The binder covers a surface of the Aeromonas head decoration protein where short strands, loops and a little helix bring aromatic, aliphatic and charged side chains together. The starting design, a 92-residue minibinder, lays its first two helices across this surface.

Target: MKLGTQQKTRTDVMQYCIDGQFAVKTIELPSALTADLKAGDCIDPATGALLTGTATEVAVVADLTLKGSKTVIVFNKHVILFKNSLTAASGAGVTKAIELIEADPFIQFSK

Starting binder: TVGNFAKYFYQLIENVGDKKKVKKRLEIMKDSVEEDAAELYRRMVREARRRFGDGDGDMDEIPRRIRENVNRYAERMKEQLSLALKALDDRS

Structure prediction before any mutation:
């Protein structure tokens, strides 16, 4: 394990939120994570898997979440995210995440 | 707070650019406030029970305070969305 490795934090991904009560939520996964998730990871909210180009829904991880966890804190509503801070299983996964989020009336991307 | 909403609203206009699309998004946000409040209530009660370790007690005060807080946030959000929609209609 690398100690002191710099990881993206919530503020590296979120430019702004209207209200902290709505900005994030905890999702519960059916199975424990098989790998760490970091802020900005785009996941399938049903499974916790990093997004692929065929995904139909997305959640963006807000906080570092360690392997073995069954809960993940993700961005929820009324937030403005940095598009260039998103990561996924692949470039196609990032493209799909952006498409899905741009269709979401509750989340904005910064300019 | 009010300043935070104004910034979010202006960025929504700038990022989307189409007044009709912005209006549609604000209307969807406004129409969802009641369901969002219900979800927030359930989440906050669940978190409070986890923190205090009381899953089966008769703790009417904690859920009541959470309900009051969530209701206040919901009313504020509806009011701010209504003001944003009015401001959008008043601009050319």
């Amino acid at each position: 394990m690398k100690l002191g490795t710099q990881q993206k934090t919530r503020t590296d991904v979120m430019q702004y939120c209207i209200d902290g009560q709505f900005a994030v939520k905890t999702i519960e996964l059916p199975s424990a994570l098989t790998a760490d998730l970091k802020a900005g990871d785009c996941i399938d909210p049903a499974t916790g898997a990093l997004l692929t180009g065929t995904a139909t829904e997305v959640a963006v991880v807000a906080d570092l979440t360690l392997k073995g966890s069954k809960t993940v804190i993700v961005f929820n509503k009324h937030v403005i995210l940095f598009k260039n801070s998103l990561t996924a299983a692949s470039g196609a996964g990032v493209t799909k995440a952006i498409e899905l989020i741009e269709a979401d009336p509750f989340i904005q991307f910064s300019k | 707070t009010v300043g935070n909403f104004a910034k979010y609203f202006y960025q929504l206009i700038e990022n989307v650019g189409d007044k009709k699309k912005v209006k549609k998004r604000l209307e969807i946000m406004k129409d969802s406030v009641e369901e969002d409040a219900a979800e927030l209530y359930r989440r906050m009660v669940r978190e409070a029970r986890r923190r205090f370790g009381d899953g089966d007690g008769d703790m009417d005060e904690i859920p009541r305070r959470i309900r009051e807080n969530v209701n206040r946030y919901a009313e504020r959000m509806k009011e701010q969305l209504s003001l944003a929609l009015k401001a959008l209609d008043d601009r050319s």

All structures and outcomes here are computed, with each replacement judged from a predicted interface and none measured. Replacements are always in the binder, and each variant is built on and compared with the template, the best design so far.

The first variant is L12R+R25Q. Leu12, in helix 1, rests against target Gln108, while Arg25, in helix 2, meets target Pro105 and hydrogen-bonds to the Asp104 backbone. Predicted binding is reduced. No reliable pose emerges, and the two effects cannot be separated.

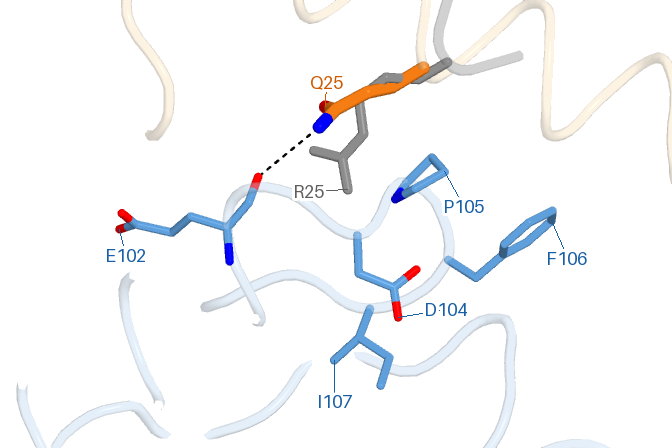
R25Q near target Asp104 and Pro105, with the old side chain gray, the new one orange and target residues blue. The close-ups each come from a single predicted structure, whose polar contacts are dashed; the text follows the consensus of the predictions, so the two can differ.

N4Y+D36G changes Asn4, a loop residue hydrogen-bonded to target Tyr16 and Ile18, and Asp36, which forms a salt bridge from helix 2 to target Lys77. Computed binding falls sharply. The placement becomes uncertain; besides the lost polar groups, glycine may loosen the helix.

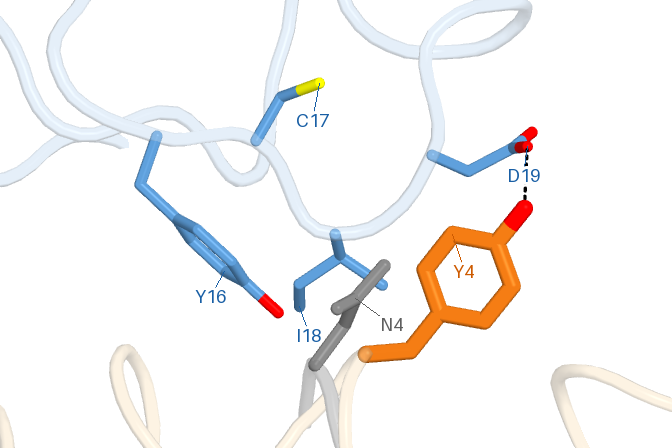
N4Y beside target Tyr16 and Ile18.

In Y8F+D36S+Y73M, Tyr8 starts among target Ile18, His78, Val79 and Ile80 and hydrogen-bonds to the Phe106 backbone. Asp36 pairs with target Lys77, and Tyr73, in helix 3, grazes target Asp19. The variant underperforms badly in silico. Without a trustworthy pose, the missing Tyr8 hydroxyl is only one suspect.

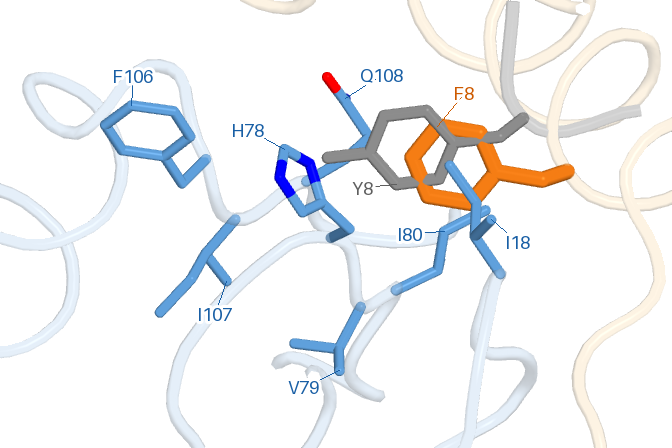
Y8F among target Ile18, His78, Val79 and Ile80.

M29T+R43L alters helix 2, where Met29 lies against target His78 and Phe106, and Arg43 hydrogen-bonds to the backbone of target Gln21 and Val24. Predicted binding is greatly reduced. The docking is unresolved, but threonine lacks methionine's reach and leucine's side chain cannot donate hydrogen bonds.

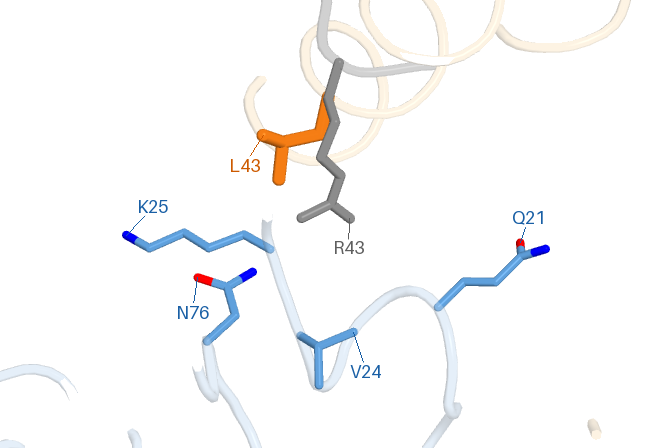
R43L near target Gln21, Val24 and Lys25.

L12H+N15F+D36Q replaces Leu12 and Asn15, both touching target Gln108, along with Asp36, the partner of target Lys77. Computed binding goes down steeply. No dependable pose is found, though bulky rings may fit poorly near that glutamine.

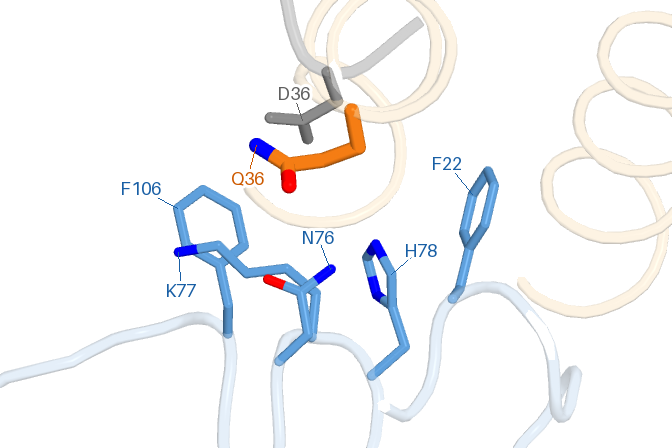
D36Q beside target Phe22 and Lys77.

Next is S32T+D36S+R76M+D90A. Ser32 touches target Phe106, Asp36 meets target Phe22 and Lys77, Arg76 brushes target Asp19, and Asp90 has no regular partner. This variant underperforms in silico. Its placement is too uncertain to single out a cause.

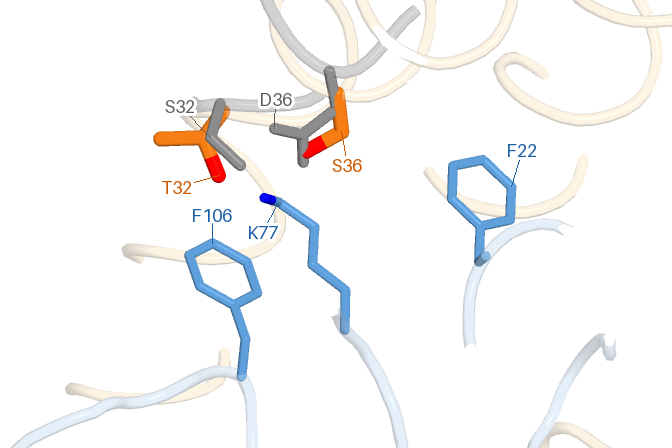
D36S and S32T near target Phe22, Lys77 and Phe106.

Y8F+R25E+I28N+R46H changes Tyr8 beside target Ile18, Arg25 at target Pro105, Ile28 on target Pro105 and Phe106, and Arg46, which skims target Glu28. Predicted binding drops heavily. The pose is unreliable; polar asparagine plausibly suits the proline and phenylalanine rings less than isoleucine does.

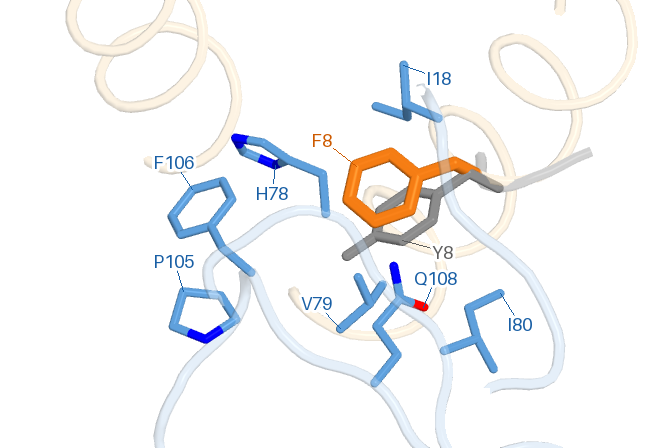
Y8F with target Ile18, His78, Ile80 and Phe106.

E14Y+R25Y removes Glu14's salt bridge to target Lys111 and the arginine beside target Pro105. Computed binding is about unchanged, so the template stays. The binder adopts a different pose, with Tyr14 making no lasting contact. Tyr25 lies against target Ile18, His78, Val79 and Ile80, the patch Tyr8 occupies in the template, which suggests that this patch suits tyrosine.

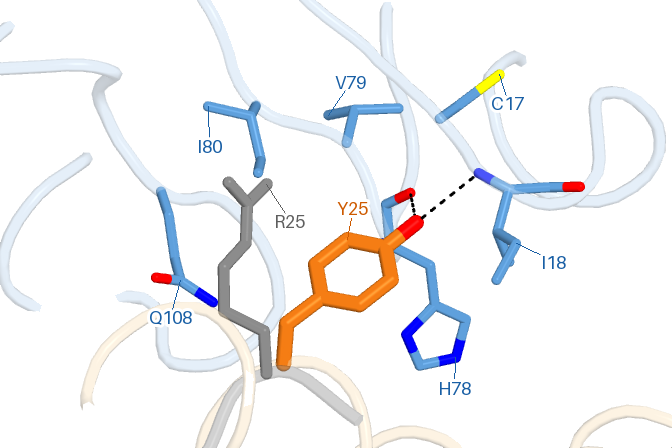
R25Y near target Ile18, His78 and Ile80, with the old binder laid onto the new pose.

N4F+E14W+S32F+Y73Q changes residues that touch target Tyr16, Lys111, Phe106 and, faintly, Asp19, respectively. Predicted binding is reduced. No clear pose remains to explain why, although phenylalanine may crowd the space that small Ser32 fills.

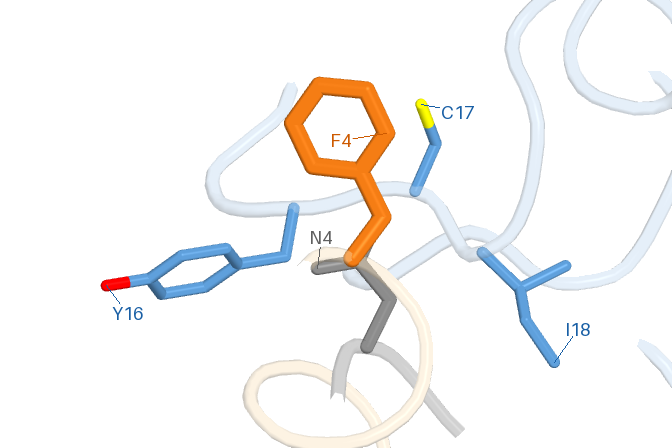
N4F beside target Tyr16, Cys17 and Ile18.

In Y8E+L12S+R25Y+M77F, the old residues are Tyr8 at target Ile18 and Ile80, Leu12 at target Gln108, Arg25 at target Pro105, and Met77, just within reach of target Ile18 and His78. The variant underperforms by a wide margin in silico. Its docking is uncertain, but burying glutamate among isoleucines would probably be costly.

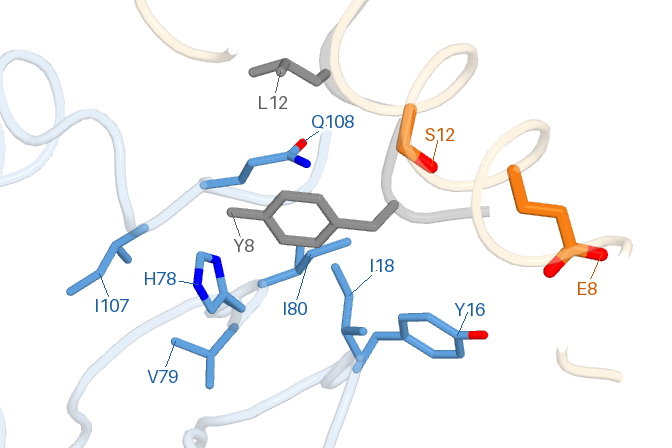
Y8E and L12S near target Ile18, Ile80 and Gln108, with the variant laid onto the earlier pose.

T1I+K7V+N15L+R43Y replaces Thr1, which grazes target Ile18, Lys7 on target Tyr16, and Asn15 and Arg43, which hydrogen-bond to the target at Gln108 and Phe109 and at Gln21 and Val24, respectively. Computed binding goes down. The model settles on no pose, and lost hydrogen bonds are one possible cause.

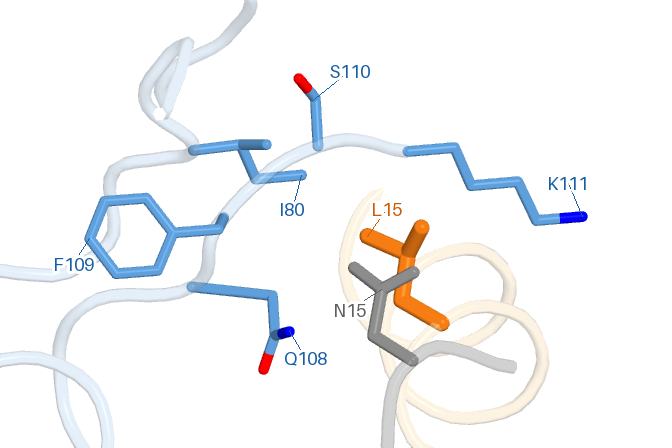
N15L near target Gln108 and Phe109.

R25D+L40V reverses the charge beside target Pro105 and shortens Leu40, which lies on target Gln21 and Phe22. It outperforms in silico and becomes the template. Asp25 still touches the proline but gives up the Asp104 backbone bond, and Val40 keeps leucine's partners. Binder Met77 gains target Ile18, while Gln11, Asn15 and Arg43 each lose some contact. Shorter side chains may let helix 2 settle better, but neither replacement is tested alone.

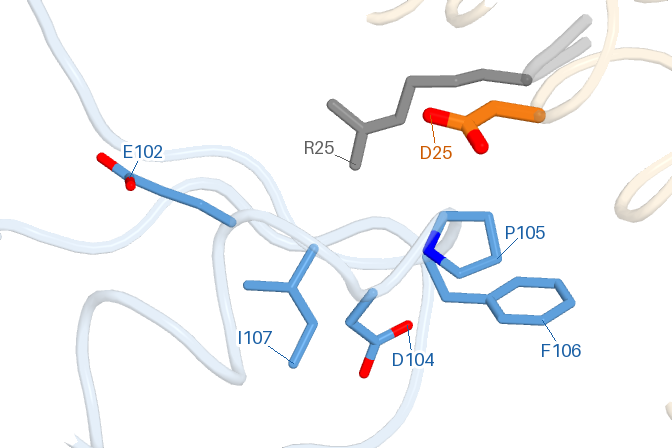
R25D beside target Asp104 and Pro105.

F5Y+K7R+N69R changes Phe5 on target Ile18, Lys7 on target Tyr16, and Asn69, a helix 3 residue without a steady partner. Predicted binding is improved, and all three are carried forward. Tyr5 and Arg7 keep the old partners, while Arg69 reaches target Gln21 and forms a salt bridge with Asp19. That charge pair may help, though the credit cannot be divided.

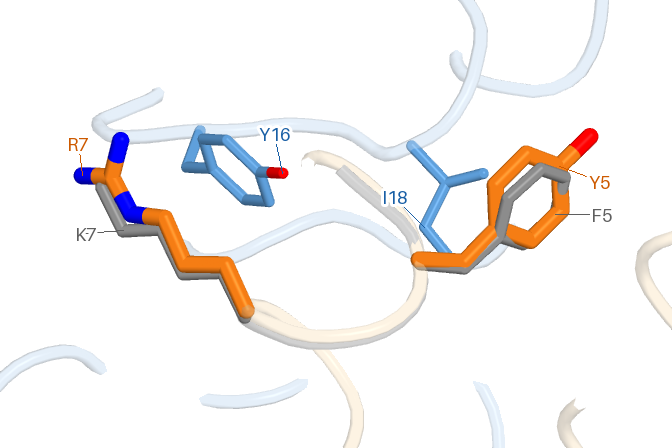
F5Y and K7R against target Ile18 and Tyr16.

Y5L+R7H revisits the residues covering target Ile18 and Tyr16. Computed binding goes down. Leu5 still touches the isoleucine, but His7 loses steady contact with the target. Histidine probably lacks the reach that lets lysine or arginine lie along the tyrosine ring, and losing the ring at position 5 may also matter.

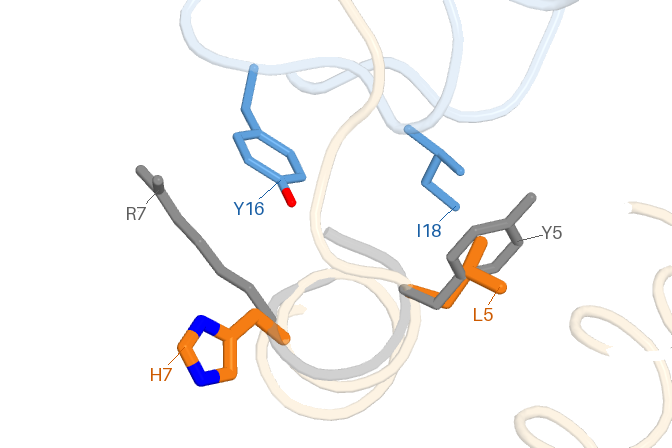
Y5L and R7H near target Ile18 and Tyr16.

Q11L+D58G replaces Gln11, which touches target Ile80, and Asp58, a loop residue with no regular target contact. The variant underperforms in silico. Leu11 meets target Tyr16, and binder Tyr8 trades target Phe106 and Gln108 for Cys17 and a bond to the Val79 backbone. These shifts do not clearly explain the decline, and glycine might be destabilizing the loop.

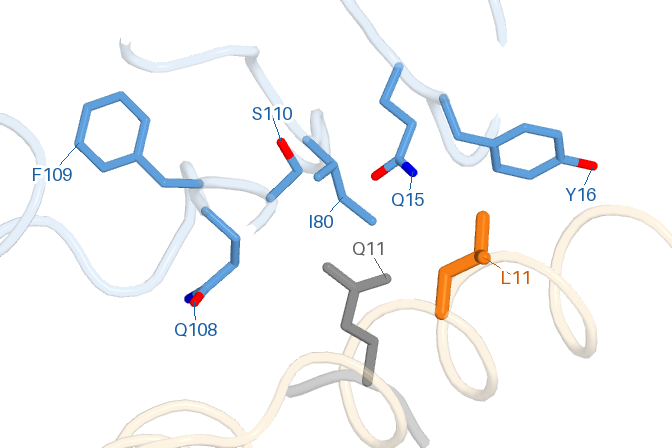
Q11L near target Tyr16 and Ile80.

Q11L+V22L+Y73M+M77L again replaces Gln11 at target Ile80, now with Val22, which has no steady partner, Tyr73 on target Asp19 and Phe22, and Met77 on target His78. Computed binding goes up, making this the template. Met73 and Leu77 both meet target Phe22, and binder Tyr5 now touches it too while hydrogen-bonding to target Asp19. Leu11 again turns to target Tyr16, and Leu22 only brushes target Gln108. Since Q11L also appears in the preceding variant, the nonpolar cluster around Phe22 is a likelier explanation.

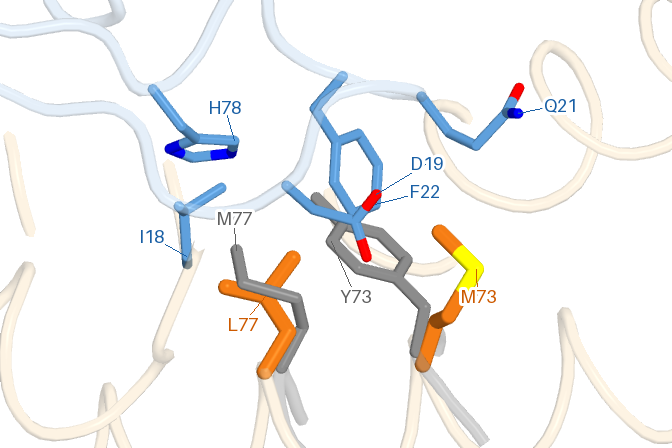
Y73M and M77L around target Gln21, Phe22 and His78.

N15Q+I28V lengthens Asn15, now hydrogen-bonded to target Gln15, and trims Ile28 on target Pro105 and Phe106. Predicted binding is essentially level, and neither replacement is kept. Both new residues hold the same contacts, presumably because the amide and the branched nonpolar character survive.

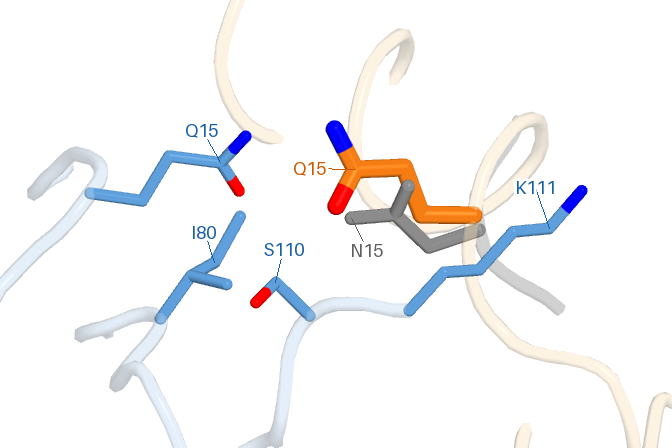
N15Q near target Gln15 and Ile80.

K30R+D36S changes Lys30, which has no lasting target contact, and Asp36, still paired with target Lys77. The variant performs much like the template in silico and is set aside. Ser36 makes only glancing contacts, but binder Glu39 takes up a salt bridge with that lysine, possibly compensating. Asp36 thus looks dispensable here, which cautions against blaming its loss for earlier declines.

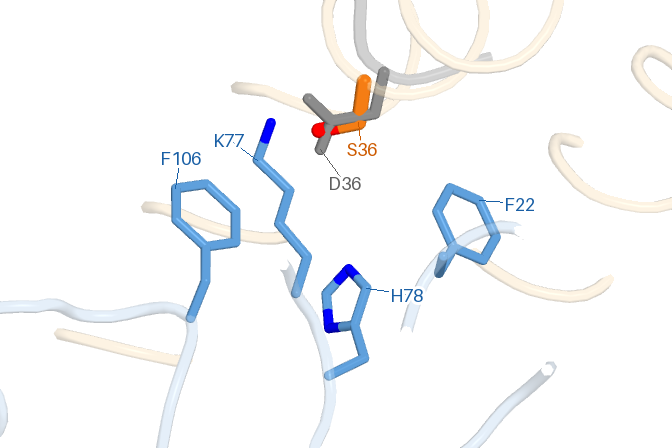
D36S near target Phe22, Lys77 and Phe106.

G3D+N4L alters the opening loop, where Gly3 has no steady partner and Asn4 now only skims target Tyr16 and Ile18. Computed binding hardly moves, so the template stands. Leu4 hydrogen-bonds to the tyrosine through its backbone and Asp3 stays unengaged, suggesting that these side chains matter little in this template.

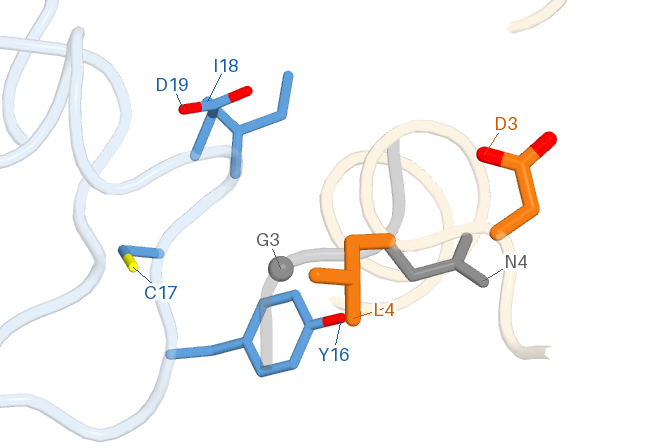
N4L and G3D near target Tyr16 and Ile18.

The best design overall carries F5Y+K7R+Q11L+V22L+R25D+L40V+N69R+Y73M+M77L. Its predicted binding is far better than that of the start, and its interface is modelled with confidence.

Final binder: TVGNYARYFYLLIENVGDKKKLKKDLEIMKDSVEEDAAEVYRRMVREARRRFGDGDGDMDEIPRRIRERVNRMAERLKEQLSLALKALDDRS

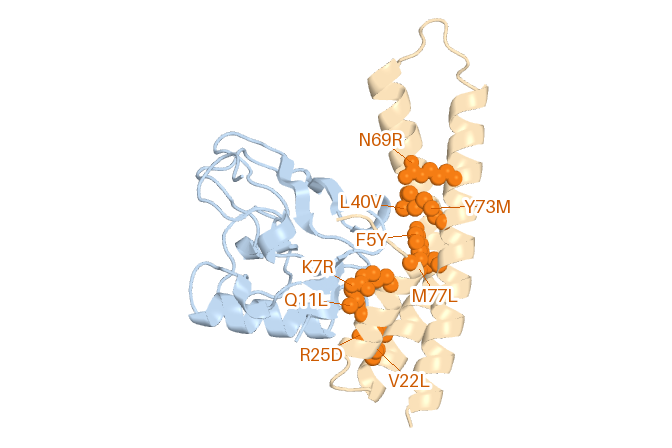
The final complex, with the target pale blue, the binder pale orange and side chains that differ from the start as orange spheres.

The predictions favor tyrosine at binder position 8, set among target Tyr16, Cys17, Ile18, His78, Val79 and Ile80. Around it, they favor an aromatic residue at 5 for Ile18, a long side chain at 7 and leucine at 11 for Tyr16, and leucine at 12 for Ile80 and Gln108. Target Pro105 and Phe106 suit a branched nonpolar residue at binder position 28, methionine at 29 and a small residue at 32, with aspartate at 25 bonding to Gln108. Target Gln21 and Phe22 suit nonpolar cover from binder positions 40, 44, 73 and 77. At the edges, the predictions favor an amide at 15, arginine at 43 and an acid near target Lys77. Arg69 comes in with a gain, but its salt bridge is absent from the final model.

They disfavor replacing binder Tyr8 or Arg43, shortening position 7, putting polar residues at 12, 28 or 29, and adding bulk at 32. Each of these warnings rests on variants with several replacements, so none is individually established.